How does an antibody hold a surface where greasy side chains sit among charged ones, spread over helix, strand and loop? That is the problem posed by our target, an archaeal DNA/RNA-binding protein with an Alba-like domain.

Here is the target: MQFTTQNAPEVMIKARGKFIARAVDVAEVASKRFLENNVEVKNLKIDSEEFENKEGKKVRVSTIEITLAKK

And here is the starting antibody Fv: VH: QVQLQQSGPRLVRPSQTLSLTCAISGDSGDKLLVIESWIRQSPSRGLEWLGRTVPKLPQLDDYAVSVKSRITVNPDTSRNQFTLQLNSVTPEDTALYYCARSDFLEGDTIEVKFYWGQGTLVTVSS VL: QSALTQPASVSGSPGQSITISCTGTSSDIGGYNFVSWYQQHPDKAPKVLLYEVSKRPSGVSSRFSGSKSGNTASLTISGLQAEDQADYHCSSLDSTVHVVFGGGTKLTVL

Modelled complex:
Amino acid sequence: MQFTTQNAPEVMIKARGKFIARAVDVAEVASKRFLENNVEVKNLKIDSEEFENKEGKKVRVSTIEITLAKK
Amino acid sequence: QVQLQQSGPRLVRPSQTLSLTCAISGDSGDKLLVIESWIRQSPSRGLEWLGRTVPKLPQLDDYAVSVKSRITVNPDTSRNQFTLQLNSVTPEDTALYYCARSDFLEGDTIEVKFYWGQGTLVTVSS
Amino acid sequence: QSALTQPASVSGSPGQSITISCTGTSSDIGGYNFVSWYQQHPDKAPKVLLYEVSKRPSGVSSRFSGSKSGNTASLTISGLQAEDQADYHCSSLDSTVHVVFGGGTKLTVL
């Protein structure tokens, strides 16, 4: 799970596979419990990545990018 | 388990910079989100929130209007601490300064834990 | 000139219930569910009793409860005890996502 700053005042949260739920929880806490009505989920991008596992097999995992922005 | 220990000068001259450090010990495990804050207390103004830093989401950092032109709150995760710098102080900045931290814990329900430093009485005087 | 208004003092006898009010505006208490309550004994840092209006952190007695209606939040202490004698503060987020405090209430246990 990664946090990146693009343009002020936006932030992007990236996660894949089993970390997607945590990324959603962070976005929800930031927008609803910490900064209610000042920060919103501006964009969601759902995709997938392929890579080889330790056994050399191609595997495919879900990815998410969540963009938070001020009102 | 998490403890906040404050350090810094107790006497600062007018026009100088007040610098305080809040050291964090006993921190363990992953947190969803952490908020690091400074609050001061005086007889005339009571409790006054000065500002916050959110290390994982620093665009959410913000400061009280009364001090915004003079204040910086900086995370220092590599040293397990965060700091306050308040520039151009006057006797009106004399107060008991507290650091505080809020931890949003990972879990089925997202609980919050709160920690406060012991307080540092700072006098601004010639 | 606190942003939130609390009574200067309240008193009660052991075993009674008391309520401390915290009144703001639609731009803070009325507009958001981010009221916190703090207990502060002499020469000590504040301790969080309640957050998000009515939630108790782990380790805080169920004798402390919170609510709000309109622009007024309330802290209720049931089964009053001698050690409850302290200052009590409220806070809220405002429309600029800054924290504003009440002026504090001194509770005396008779």

The structures are models, and the effects on binding are estimates that no experiment has tested. Numbering is sequential along each chain; antibody residues are marked heavy or light, and the rest are the target's. We compare each variant with the current lead, initially the starting design, which has no reliable pose.

We begin in CDR-H2, with heavy Leu57 to Ala and heavy Leu60 to Asp. Predicted binding is impaired. Both edits remove hydrophobic surface, but neither design docks convincingly, so contacts cannot tell us why.

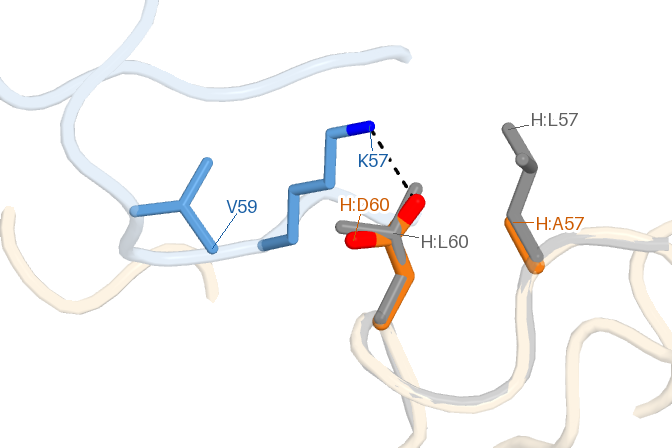
Heavy Leu57 to Ala and Leu60 to Asp near target Lys57 and Val59, with the old binder overlaid on the new pose, old side chains gray, new ones orange and target residues blue. These views use one predicted model apiece and draw its polar contacts as dashes; only those that persist from model to model count as bonds in the text.

Now take heavy Gln59 to Phe. Modeling suggests a gain in affinity, and this becomes the current lead. A definite pose appears, with the phenylalanine against Pro9, Val11, Leu68, Ala69 and Lys70, and a backbone hydrogen bond to Lys70. A hydrophobic side chain plausibly suits this largely nonpolar patch better than an amide.

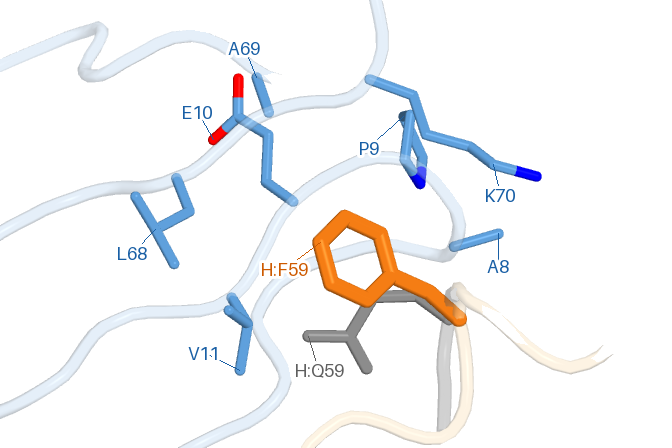
Heavy Gln59 to Phe beside target Pro9, Val11, Leu68 and Lys70.

Next come heavy Arg52 to Leu and heavy Phe104 to Met. Between lead and variant, the better predicted binder is the lead. The original residues touch Phe34 and Val29, respectively; without them the pose becomes uncertain, and either edit could be responsible.

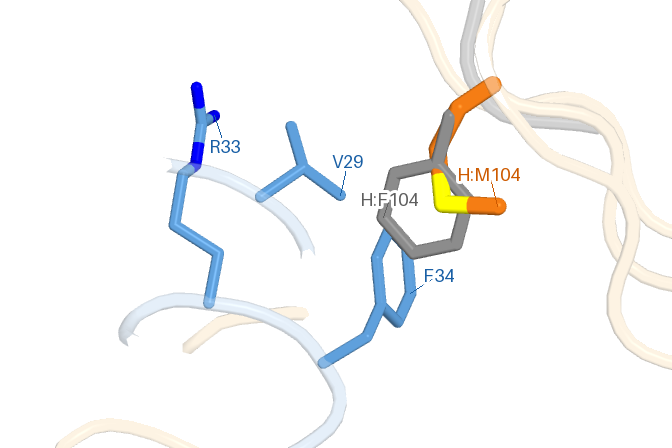
Heavy Phe104 to Met with target Val29, Arg33 and Phe34.

Heavy Ile110 to His, in CDR-H3, is predicted to bind about as well as the current lead, which we keep. Contacts with Asp25 and Val29 disappear while a backbone hydrogen bond to Arg33 survives, so the isoleucine's packing seems dispensable.

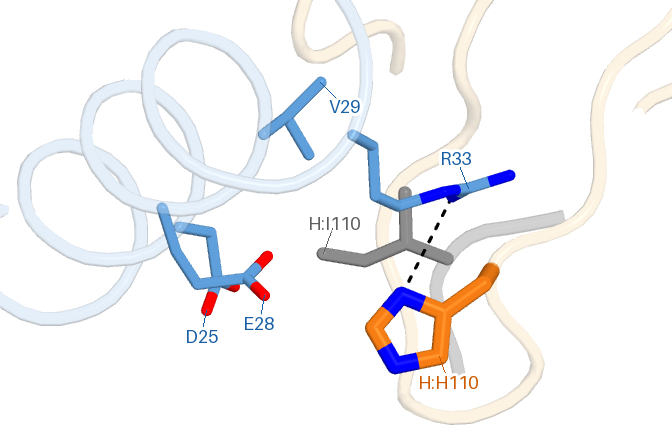
Heavy Ile110 to His near target Asp25, Val29 and Arg33.

With heavy Leu57 to Gly and light Gly31 to Arg, binding is expected to decrease. In the lead, the leucine meets Phe3 and Val11, and the glycine grazes Asn37. The variant cannot be placed reliably. Both variants that shorten heavy Leu57 fare worse, though neither isolates it.

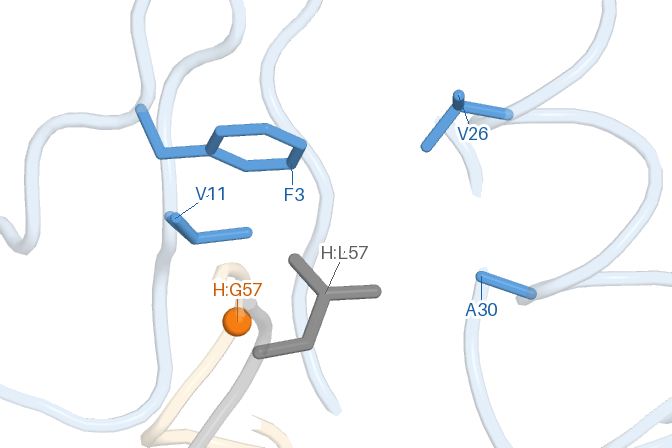
Heavy Leu57 to Gly beside target Phe3 and Val11.

With heavy Leu32 to Ile and heavy Lys56 to Ile, computed affinity rises, and both edits carry forward. Heavy Ile32, in CDR-H1, keeps Asp25 and Val26 but lets go of Arg22. Heavy Ile56 keeps Phe3 and adds Val26. That extra nonpolar contact may help, but we cannot divide the credit.

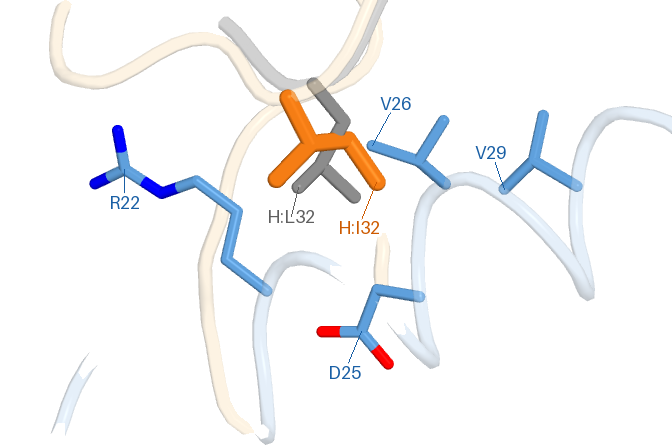
Heavy Leu32 to Ile facing target Arg22, Asp25 and Val26.

Now we pair heavy Ile32 to Leu with light Val97 to Ser. Predicted binding improves, giving us a new lead. The restored leucine regains Arg22, while the serine, in CDR-L3, trades packing against Leu35 and Asn38 for a hydrogen bond to Asn38, a natural partner for a hydroxyl. Heavy Phe104 also reaches Arg33. Either edit could account for the gain.

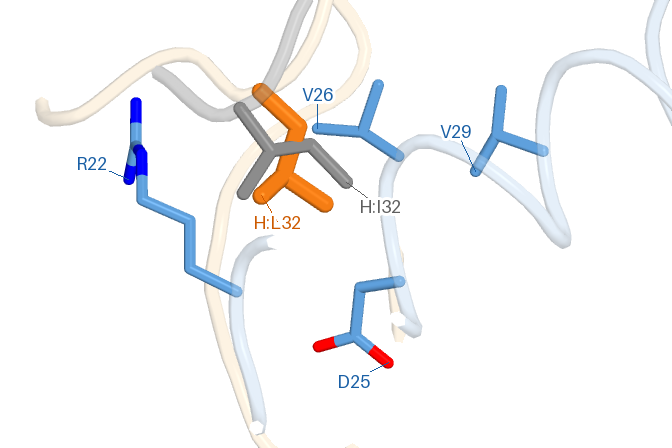
Heavy Ile32 to Leu facing target Arg22, Asp25 and Val26.

What about light Leu93 to Phe? Neither variant nor lead is the clearly better predicted binder, so the lead stands. The ring keeps Leu35 and adds Phe34, a reminder that more contact need not bring a benefit.

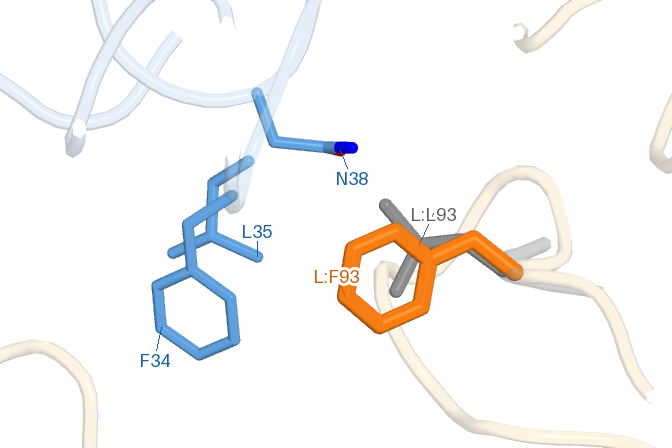
Light Leu93 to Phe near target Phe34 and Leu35.

In CDR-L1, we combine light Tyr32 to Ser with light Phe34 to Asp. The variant binds about equally well in the model and is not adopted. The rings lie along Arg33, Phe34, Glu36 and Asn37, whereas their replacements only brush the target. A new backbone hydrogen bond between light Ser95 and Asn38 may compensate.

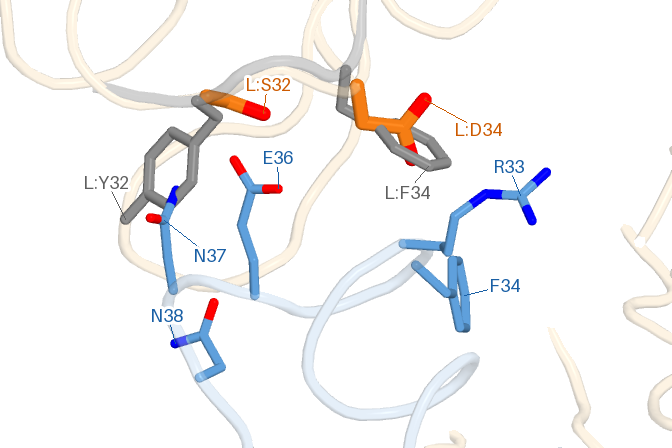
Light Tyr32 to Ser and light Phe34 to Asp beside target Phe34, Glu36 and Asn37.

After heavy Glu36 to Leu and heavy Gly107 to Ser, binding is expected to stay level, and we keep the lead. Neither position makes lasting contact with the target, before or after.

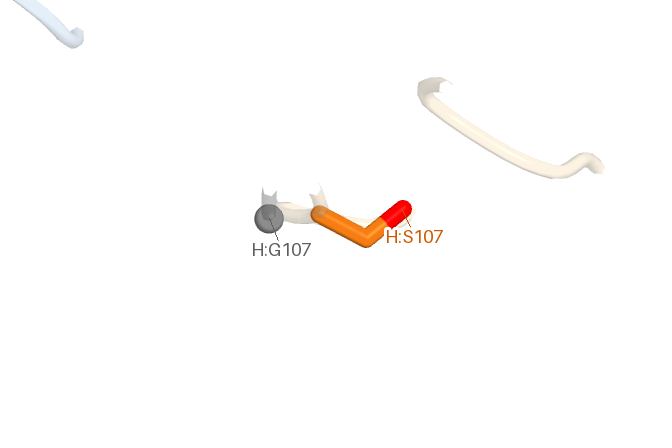
Heavy Gly107 to Ser, with no target residue near enough to show.

With heavy Phe59 to Leu and heavy Gly107 to Leu, modeled affinity falls. Heavy Leu59 no longer reaches Leu68 or Ala69. Meanwhile heavy Leu107 meets Asp25, and heavy Ile110 loses both Asp25 and Val29. The cost could come from either loop.

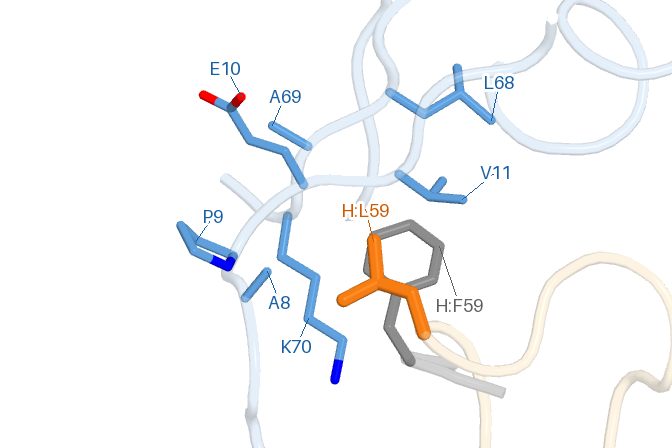
Heavy Phe59 to Leu with target Val11, Leu68, Ala69 and Lys70.

Now consider heavy Phe104 to Leu alone. Predicted binding is severely impaired. Leucine still touches Val29 but loses Arg33, and contacts elsewhere with Asp25 and Asn37 also go. A flat aromatic ring may fit against this helix in a way that a branched side chain cannot.

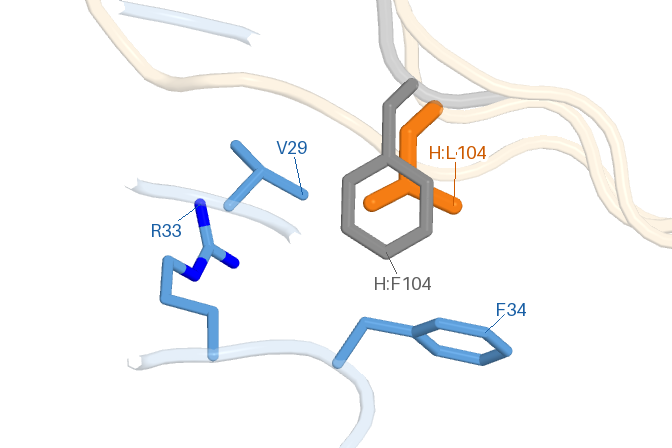
Heavy Phe104 to Leu near target Val29, Arg33 and Phe34.

For heavy Lys31 to Asp with heavy Phe59 to Gly, modeling suggests a loss of affinity. Heavy position 31 keeps its backbone hydrogen bond to Arg22. The glycine makes backbone hydrogen bonds to Thr5 and Lys70, but all the ring's packing vanishes. That is a likely cause, although the charge reversal may contribute.

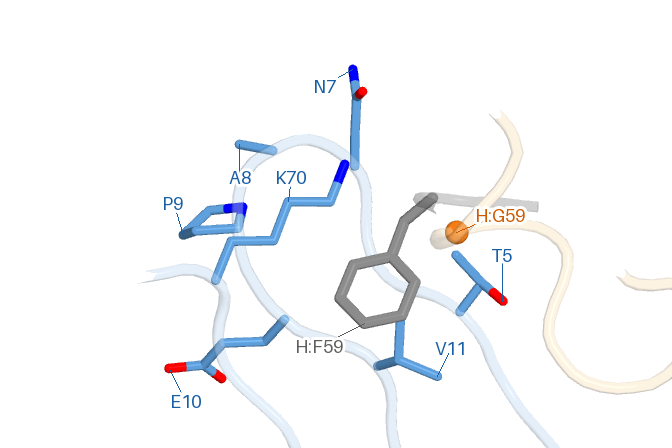
Heavy Phe59 to Gly beside target Thr5, Pro9, Val11 and Lys70.

Next is heavy Ser102 to Glu, in CDR-H3. The better predicted binder is the variant, which becomes the current lead. Serine has no stable contact, whereas the longer, negatively charged glutamate forms a salt bridge with Arg33. That pairing appears to outweigh some lost backbone hydrogen bonds, and may ease the repulsion from heavy Arg52, now close to Arg33.

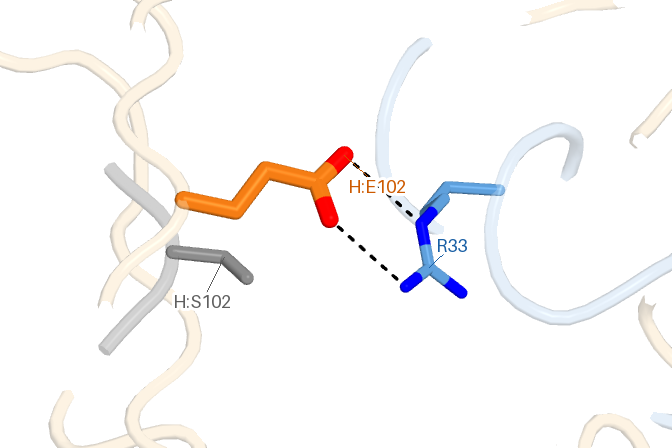
Heavy Ser102 to Glu with target Arg33.

Light Leu93 to Trp is predicted to bind far worse than the current lead. Leucine touches Arg33 and Leu35; tryptophan keeps Arg33 but exchanges Leu35 for Phe34. Light Ser97 also loses Leu35, and light Ser95 loses its backbone hydrogen bond to Asn37. Since phenylalanine is tolerated in an earlier lead, the larger indole may simply be too bulky.

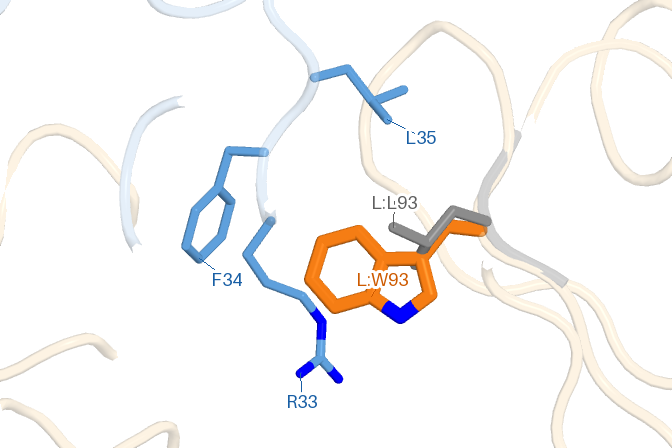
Light Leu93 to Trp near target Arg33, Phe34 and Leu35.

With heavy Phe59 to Ile, binding is expected to stay level, so the lead remains. Isoleucine gives up Pro9, Leu68 and Ala69 but retains Glu10, Val11 and Lys70, including the backbone hydrogen bond. Apparently a ring is optional here, which cautions us against blaming the earlier leucine at this position.

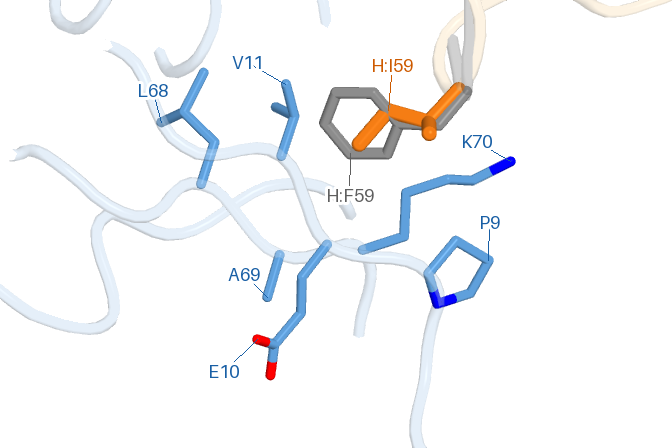
Heavy Phe59 to Ile beside target Glu10, Val11 and Lys70.

With heavy Ile56 to Lys, computed affinity stays about where it is, and we keep isoleucine. Both residues touch Phe3, although lysine brings its positive charge near Arg22. In this setting, isoleucine alone offers no clear advantage.

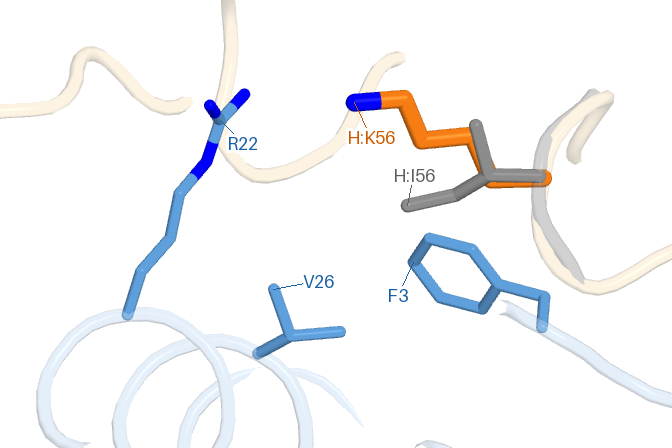
Heavy Ile56 to Lys with target Phe3, Arg22 and Val26.

Now take heavy Phe104 to Trp with light Phe34 to Gln. Predicted binding is essentially unchanged, and so is our lead. Tryptophan keeps Val29 but loses Arg33, while glutamine trades packing along Lys32, Arg33 and Leu35 for a hydrogen bond to the Lys32 backbone. Heavy Leu104 also loses Arg33, so aromatic character may matter more than that contact, unless the glutamine is compensating.

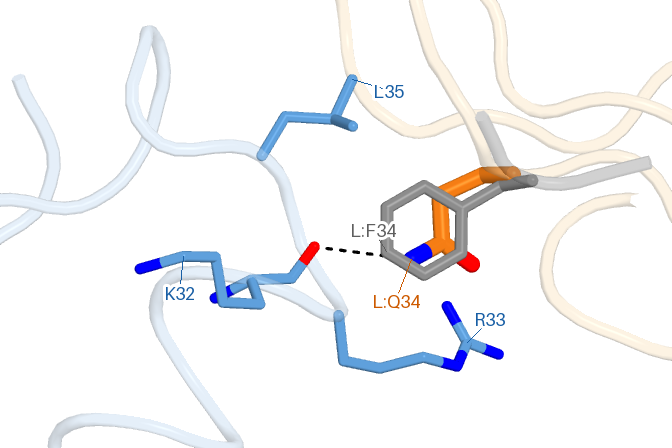
Light Phe34 to Gln near target Lys32, Arg33 and Leu35.

The best design overall therefore carries heavy Lys56 to Ile, heavy Gln59 to Phe, heavy Ser102 to Glu and light Val97 to Ser. It is predicted to bind far better than the start, with a confidently modeled interface.

Here is its sequence: VH: QVQLQQSGPRLVRPSQTLSLTCAISGDSGDKLLVIESWIRQSPSRGLEWLGRTVPILPFLDDYAVSVKSRITVNPDTSRNQFTLQLNSVTPEDTALYYCAREDFLEGDTIEVKFYWGQGTLVTVSS VL: QSALTQPASVSGSPGQSITISCTGTSSDIGGYNFVSWYQQHPDKAPKVLLYEVSKRPSGVSSRFSGSKSGNTASLTISGLQAEDQADYHCSSLDSTSHVVFGGGTKLTVL

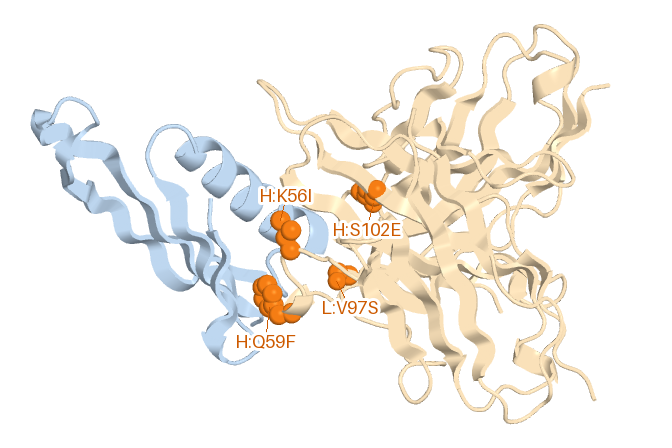
The final complex, with the target pale blue, the antibody pale orange and side chains that differ from the start as orange spheres.

So what does this target want? The predictions favor a substantial hydrophobic residue, Phe or Ile, at heavy 59 against the strands bearing Val11 and Lys70. At the helix, they favor glutamate at heavy 102 to pair with Arg33, and an aromatic ring at heavy 104 over Val29. Beside Leu35, light 93 accepts Leu or Phe. More tentatively, because the evidence comes from paired edits, they favor leucines at heavy 32 and 57 and serine at light 97.

Heavy 56, heavy 110 and the CDR-L1 rings look more forgiving. The clearest things to avoid, by these predictions, are leucine at heavy 104 and tryptophan at light 93, followed by stripping the hydrophobic side chains from CDR-H2.